Designing a nanobody against the SET domain of SETD7

The target is the SET domain of the human histone-lysine N-methyltransferase SETD7: ERVYVAESLISSAGEGLFSKVAVGPNTVMSFYNGVRITHQEVDSRDWALNGNTLSLDEETVIDVPEPYNHVSKYCASLGHKANHSFTPNCIYDMFVHPRFGPIKCIRTLRAVEADEELTVAYG

The starting binder is a 116-residue nanobody: QLQLVESGGGLVQAGGSMRLSCAASGSISNYVMGWHRQAPGKQRELVAAIYGDQTYYDDSVKGRFTISRDNTKNTVYLQMNSLKVEDTAVYYCARDISDLYERTYWGQGTQVTVSS

Computed backbone of the complex, before any changes:
Amino acid sequence: ERVYVAESLISSAGEGLFSKVAVGPNTVMSFYNGVRITHQEVDSRDWALNGNTLSLDEETVIDVPEPYNHVSKYCASLGHKANHSFTPNCIYDMFVHPRFGPIKCIRTLRAVEADEELTVAYG
Amino acid sequence: QLQLVESGGGLVQAGGSMRLSCAASGSISNYVMGWHRQAPGKQRELVAAIYGDQTYYDDSVKGRFTISRDNTKNTVYLQMNSLKVEDTAVYYCARDISDLYERTYWGQGTQVTVSS
Repeated sequence: ERVYVAESLISSAGEGLFSKVAVGPNTVMSFYNGVRITHQEVDSRDWALNGNTLSLDEETVIDVPEPYNHVSKYCASLGHKANHSFTPNCIYDMFVHPRFGPIKCIRTLRAVEADEELTVAYG
Repeated sequence: QLQLVESGGGLVQAGGSMRLSCAASGSISNYVMGWHRQAPGKQRELVAAIYGDQTYYDDSVKGRFTISRDNTKNTVYLQMNSLKVEDTAVYYCARDISDLYERTYWGQGTQVTVSS
């Protein structure tokens, strides 16, 4: 509701995630949810399959696999659309969802303007 | 699966230059790619990273090292200028150096030795 997907302002990054409205710091903007798989499965499979994996904890990885990595097929959780920045305005943070239990979210580190691209540090 | 192959290391005199290459077996265009190094008796440290048109450098190499990439060749480069003896290390190419997945894929490393 408060985010949208569009072409990233970051060169060669494809799609990115943007804020629809101005928001303050510490605001949850989107969730990172999907299917749960193991670290062993991620480590043993084809590299091409791991474009949207996010570690949840030492045992569990959240994945958004094909075709659900496309907005036309899956738009209930858009955290996987945020691109990397070395000077991010958001973080991935733990979020306990009332339905899904532990997942990750994208939370702002500072005030973010309307139409500003949301970024996280991947490292 | 994932293969990262470093090349270009060797022996060089202090003040000299060297270019390292890292060839990936698949696309690098949407990933954070980086160079780490590990000197004898020290922990592996991030030296430089690249994502899109963004770059990161450790303070110890800023101004001397330049990371770049060629997405059509799936190759990342590290141009090292004004080398110092302290730069002596095994240099490793890495993909997804972020804690996003909490795992980093490593190459096998290439030795760089800077003699005084």

The target site includes helix residues His39, Asp43 and Trp47, strand residues Thr53 to Ser55 and Tyr92, and loops spanning Ile10 to Ala13, Asn50 to Asn52, Asn83 to Phe86 and Ala121 to Gly123. Numbering is sequential along each chain, without an antibody scheme.

All structures and effects here come from comparing computed complexes, and none is measured. Each design mutates the template, the best binder so far. The first template is the starting nanobody, which has no reliable predicted position on the target.

Q: Is V32T, in the binder's CDR1, worth making?

A: Not for binding; little change is expected. Threonine swaps a methyl group for a hydroxyl, and the binder's position stays uncertain. The template is unchanged.

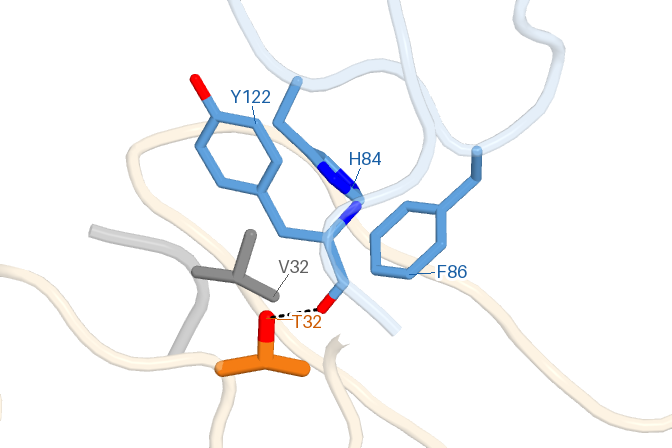
V32T, with the old side chain gray, the new one orange, and target His84, Phe86 and Tyr122 blue. Here and below, any dashes link polar atoms that lie close in one sampled model; the text counts only contacts that most of the models share.

Q: Is binding lost with Y31F/D99Y?

A: No, but it is predicted to stay just as poor. Removing a hydroxyl in CDR1 and trading an acid for an aromatic ring in CDR3 yields no dependable pose, so neither mutation is kept.

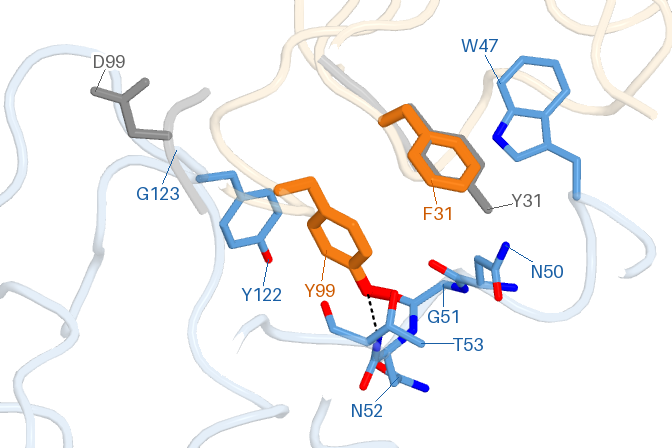
Y31F/D99Y, with the old binder laid onto the new pose, near target Trp47, Asn50 and Tyr122.

Q: With S27W/R95W, would the binder hold the target more firmly?

A: No, the modelled hold is as weak as before. Tryptophans in CDR1 and CDR3 offer broad surfaces to bury, yet the binder remains unsettled, and both are dropped.

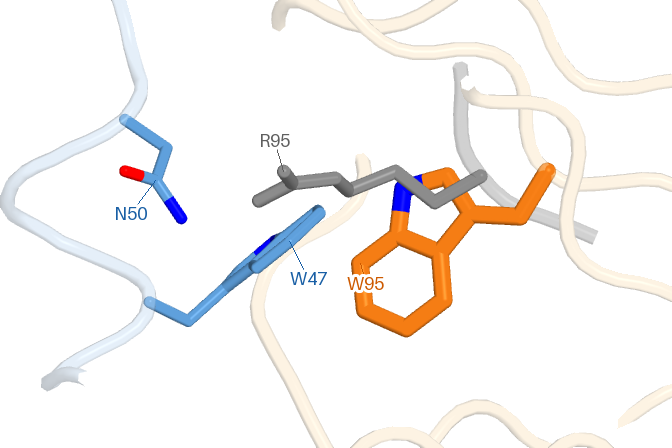
R95W with target Trp47 and Asn50.

Q: Is T104V affinity-enhancing, affinity-reducing or affinity-neutral?

A: Affinity-neutral, by prediction. Making this CDR3 side chain nonpolar leaves an equally poor design with no trustworthy contacts to read. The template stands.

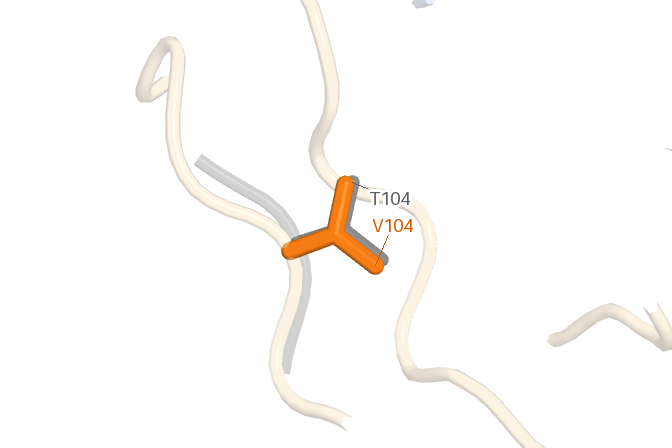
T104V, with no target residue close enough to draw.

Q: If the Y51S/Q54I variant were made, would it lose grip on the target?

A: No, its predicted grip stays equally weak. CDR2 gives up a ring and exchanges an amide for a hydrocarbon, while the placement remains doubtful. The pair is set aside.

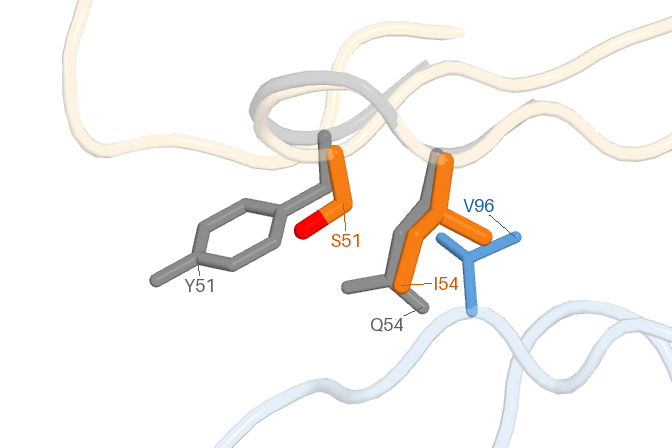
Y51S/Q54I, with the old binder overlaid on the new pose, near target Val96.

Q: What does Y31N/Q54L do to target engagement?

A: No change is predicted. A small amide in CDR1 and a leucine in CDR2 give no convincing complex, and neither is carried forward.

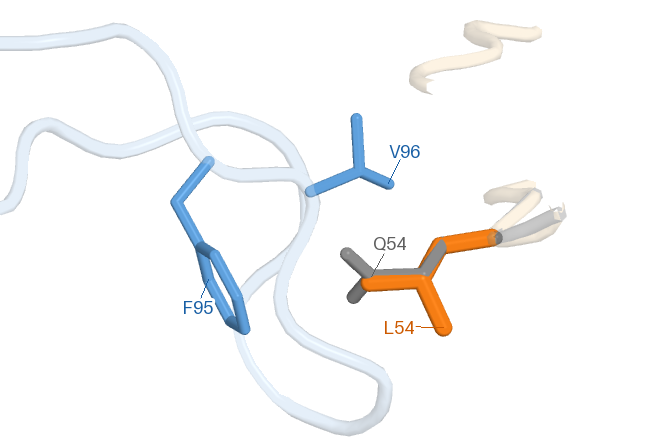
Q54L, with the old binder overlaid on the new pose, near target Phe95 and Val96.

Q: Is Q54E worth making?

A: Not for binding, which is expected to remain poor. Glutamate adds negative charge to CDR2 with little change in shape, and the pose is still unresolved. The binder keeps Gln54.

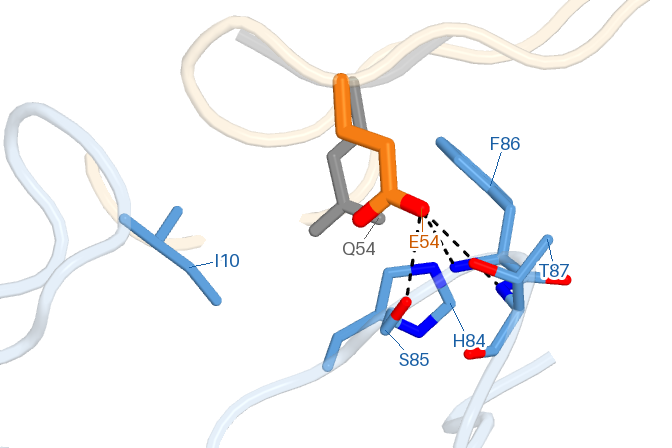
Q54E with target Ile10, His84, Ser85 and Phe86.

Q: Is binding lost with S98H?

A: No, the prediction is as poor as before. An imidazole ring in place of a CDR3 hydroxyl does not settle the binder, so the starting sequence remains the template.

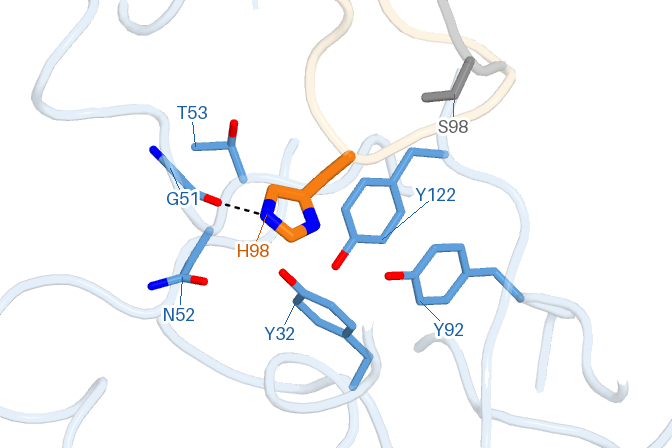
S98H, with the old binder laid onto the new pose, near target Thr53, Tyr92 and Tyr122.

Q: With Y31R/L100K, would the binder hold on more firmly?

A: Yes, a firmer hold is predicted, and a credible pose appears. In CDR3, Lys100 hydrogen-bonds to the backbone of target His80, while Arg31 in CDR1 only grazes target Trp47 and Gly51. Long, positively charged side chains suit exposed backbone carbonyls, which may help here, but neither mutation is tested alone. Both enter the template.

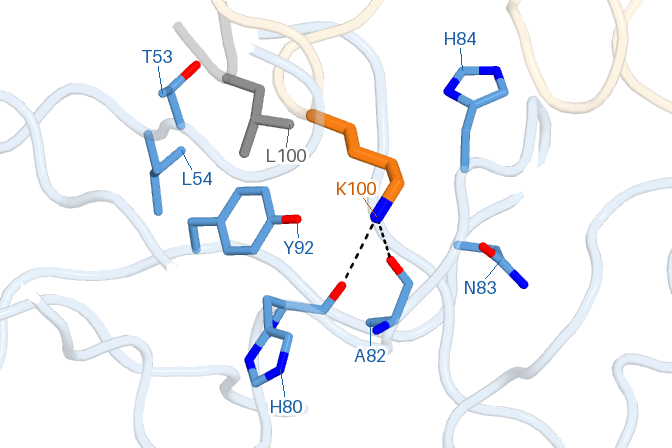
L100K with target Leu54, His80, Asn83 and Tyr92.

Q: On this template, does T104V enhance affinity, reduce it or leave it alone?

A: It leaves predicted affinity about the same. Neither side chain keeps contact with the target. Elsewhere, binder Gln1, Ser27 and Leu46 reach target Asp43, Trp47 and Tyr122, respectively, while binder Val32 loses its packing on that tyrosine. The reshuffle brings no net benefit, and binder Thr104 stays.

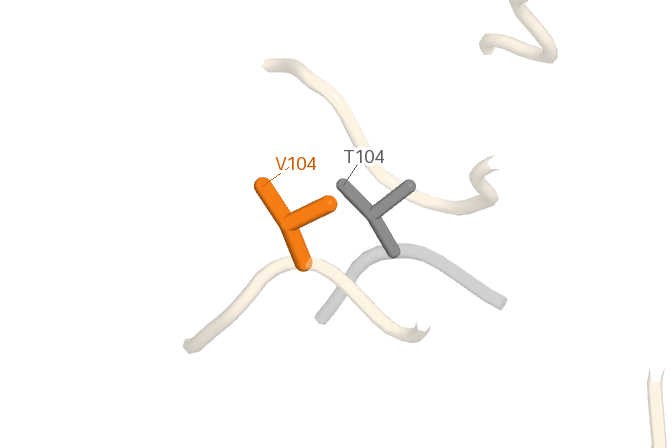
T104V, with no target residue near enough to show.

Q: Would a D99V variant lose grip on the target?

A: No, its computed grip is about the same. Asp99 in CDR3 skims target Leu54 and Ala121 to Gly123, and valine skims only Tyr122 and Gly123. Binder Val32 also loses its packing on target Tyr122. Position 99 seems too loosely engaged here for its charge to matter much, and the template stands.

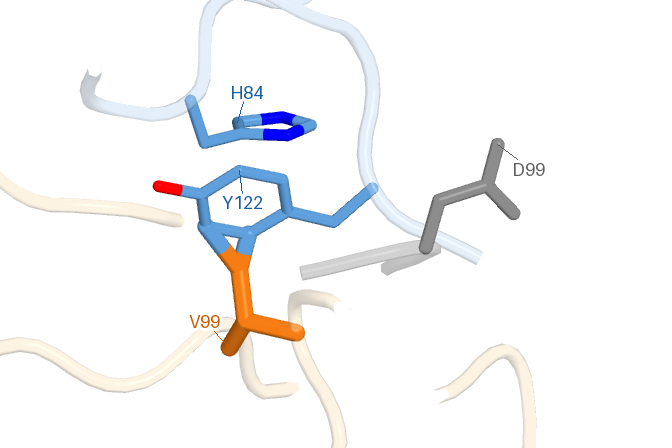
D99V, with the old binder overlaid on the new pose, near target His84 and Tyr122.

Q: What does I97L/E102R, in CDR3, do to target engagement?

A: Stronger engagement is predicted. Binder Glu102 lies against target Ser55 and hydrogen-bonds to its backbone. Arginine instead bonds to target Tyr92 and the Thr53 backbone, and rests on Tyr122. Binder Tyr101 now pairs backbone to backbone with target Ser55, packs against Leu54 and bonds to the Tyr92 backbone. Position 97 merely trades a light touch on target Tyr122 for one on Phe86. A better fit of CDR3 along the strands is the likely reason, and both mutations join the template.

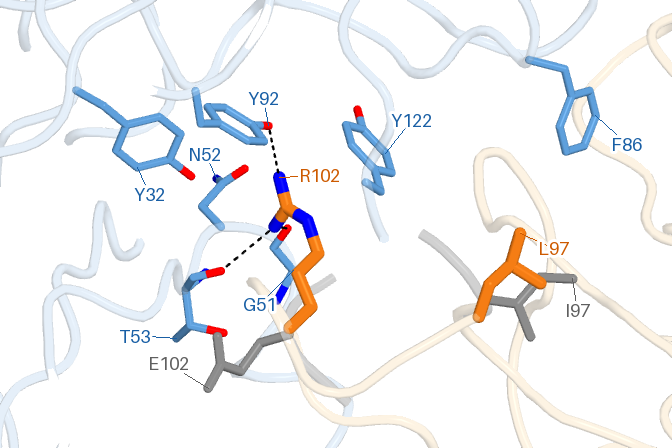
I97L/E102R with target Thr53, Phe86, Tyr92 and Tyr122.

Q: Is G52N, in CDR2, worth making?

A: Probably not; binding is predicted to fall. Glycine brushes target Ile10 and Ser11, and asparagine adds a hydrogen bond to the Ser11 backbone. CDR1 also gains contacts with target Trp47. However, binder Tyr51 loses its packing on target Ile10 and Asn83 and its hydrogen bond to the latter. The added side chain may unseat its neighbour, and binder Gly52 is retained.

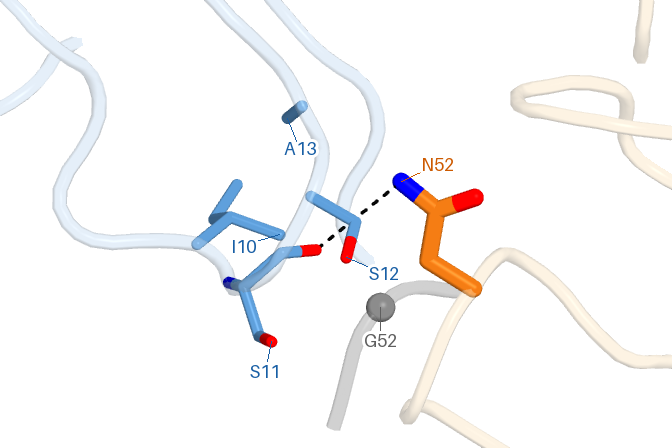
G52N with target Ile10, Ser11, Ser12 and Ala13.

Q: Is binding lost with S98G/D99V?

A: Yes, predicted binding declines. In CDR3, Gly98 makes a backbone hydrogen bond with target Gly123, which serine hardly reaches, and Val99 meets target His84, whereas aspartate has no steady partner. Other contacts form around CDR1, but binder Tyr101 loses its bond to target Tyr92, and binder Arg102 its packing on target Tyr122. Those losses, or glycine's flexibility, may outweigh the gains. Neither mutation is kept.

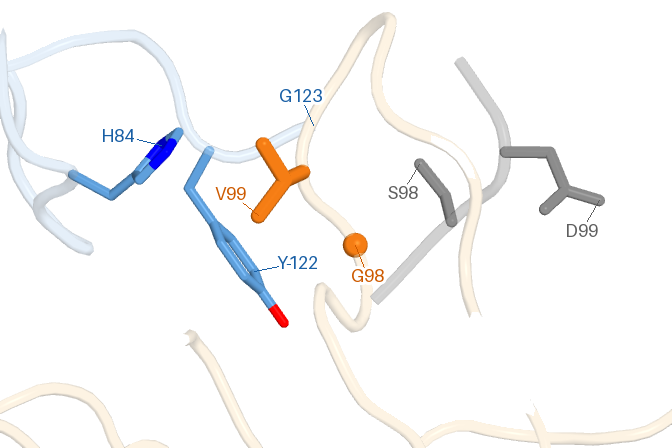
S98G/D99V with target His84, Tyr122 and Gly123.

Q: With I50Y/R103S, would the binder hold on more firmly?

A: No, far less firmly, by prediction. Arg103 in CDR3 packs against target Asp43 and forms a salt bridge with it, while short, neutral serine only grazes that helix. Position 50 in CDR2 touches target Phe86 lightly either way, but binder Val32 and Tyr51 lose their packing on that ring, and binder Arg102 loses its bond to target Thr53. New contacts at target Trp47 do not compensate. The lost charge pair is a plausible cause, though I50Y may contribute. The template stands.

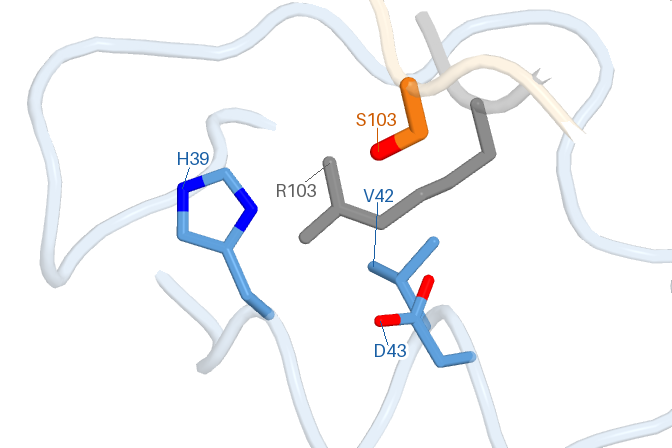
R103S with target His39, Val42 and Asp43.

Q: Is N30F/R103H affinity-enhancing, affinity-reducing or affinity-neutral?

A: Strongly affinity-reducing, as modelled. Binder His103 still touches target Asp43, but a hydrogen bond replaces the salt bridge. In CDR1, Phe30 covers target Ser12 and Ala13 without asparagine's bond to the Ala13 backbone. The pose shifts: binder Ser98 engages target Tyr122 and Gly123, while binder Tyr51 and Arg95 lose packing. Histidine is mostly uncharged, so this again suggests that Arg103's charge matters, without isolating it. Both mutations are dropped.

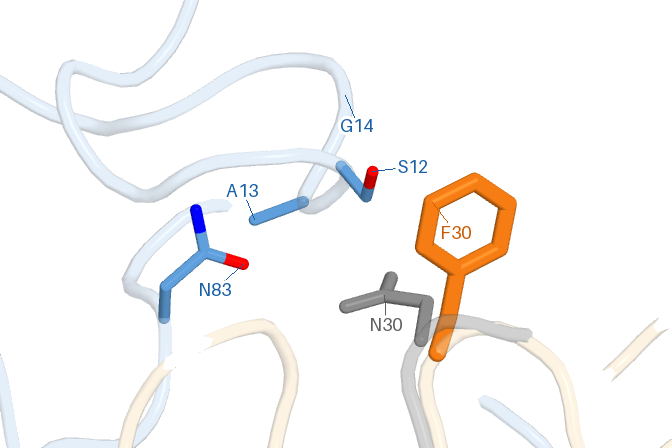
N30F with target Ser12, Ala13, Gly14 and Asn83.

Q: Would an R102F variant lose grip on the target?

A: No, its grip is predicted to tighten. This CDR3 position gives up arginine's hydrogen bonds to target Thr53 and Tyr92, and the ring nestles against target Thr53, Leu54, Tyr92 and Tyr122. Binder Tyr51 loses its packing on target Phe86, and binder Tyr101 its bond to target Tyr92. This largely aromatic and aliphatic patch apparently rewards nonpolar burial more than polar bonds. The mutation is kept.

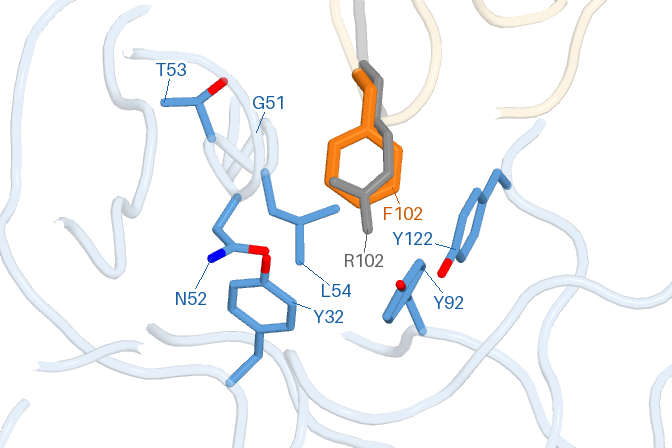
R102F with target Thr53, Leu54, Tyr92 and Tyr122.

The best design carries Y31R/I97L/L100K/E102F. It is predicted to bind far better than the start, with moderate confidence in its interface.

Its sequence is: QLQLVESGGGLVQAGGSMRLSCAASGSISNRVMGWHRQAPGKQRELVAAIYGDQTYYDDSVKGRFTISRDNTKNTVYLQMNSLKVEDTAVYYCARDLSDKYFRTYWGQGTQVTVSS

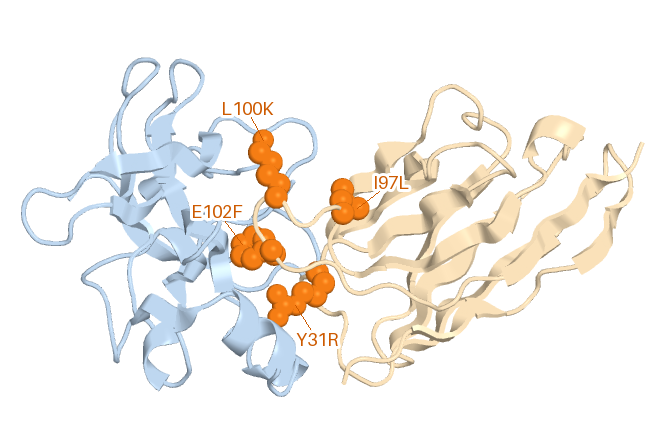
The final complex, with the target pale blue, the binder pale orange and the mutated side chains as orange spheres.

The predictions favor a binder whose CDR3 lays aromatic rings, Tyr101 and Phe102, against target Leu54, Tyr92 and Tyr122, with backbone pairing to target Ser55. Beside them, they favor a long cation, Arg103, reaching target Asp43 and His39. Binder Tyr105 and Leu2 cover target Trp47. The basic pair Arg31 and Lys100 is favored jointly, although only Arg31 shows a clear final contact, to the backbone of target Gly51.

Along the target's loops, the modelled interface uses binder Tyr51 against target Ile10, Ala13, Asn83 and His84, and binder Val32 against target His84 and Tyr122. Polar binder Gln54 hydrogen-bonds along target His84 to Phe86, while binder Ala49 and Tyr56 lie against that phenylalanine.

The predictions argue against replacing binder Gly52 with asparagine and, on the evidence of paired mutations, against removing Arg103 or introducing S98G/D99V. They also discourage judging a mutation by its new contacts alone, since these can come at the cost of established ones.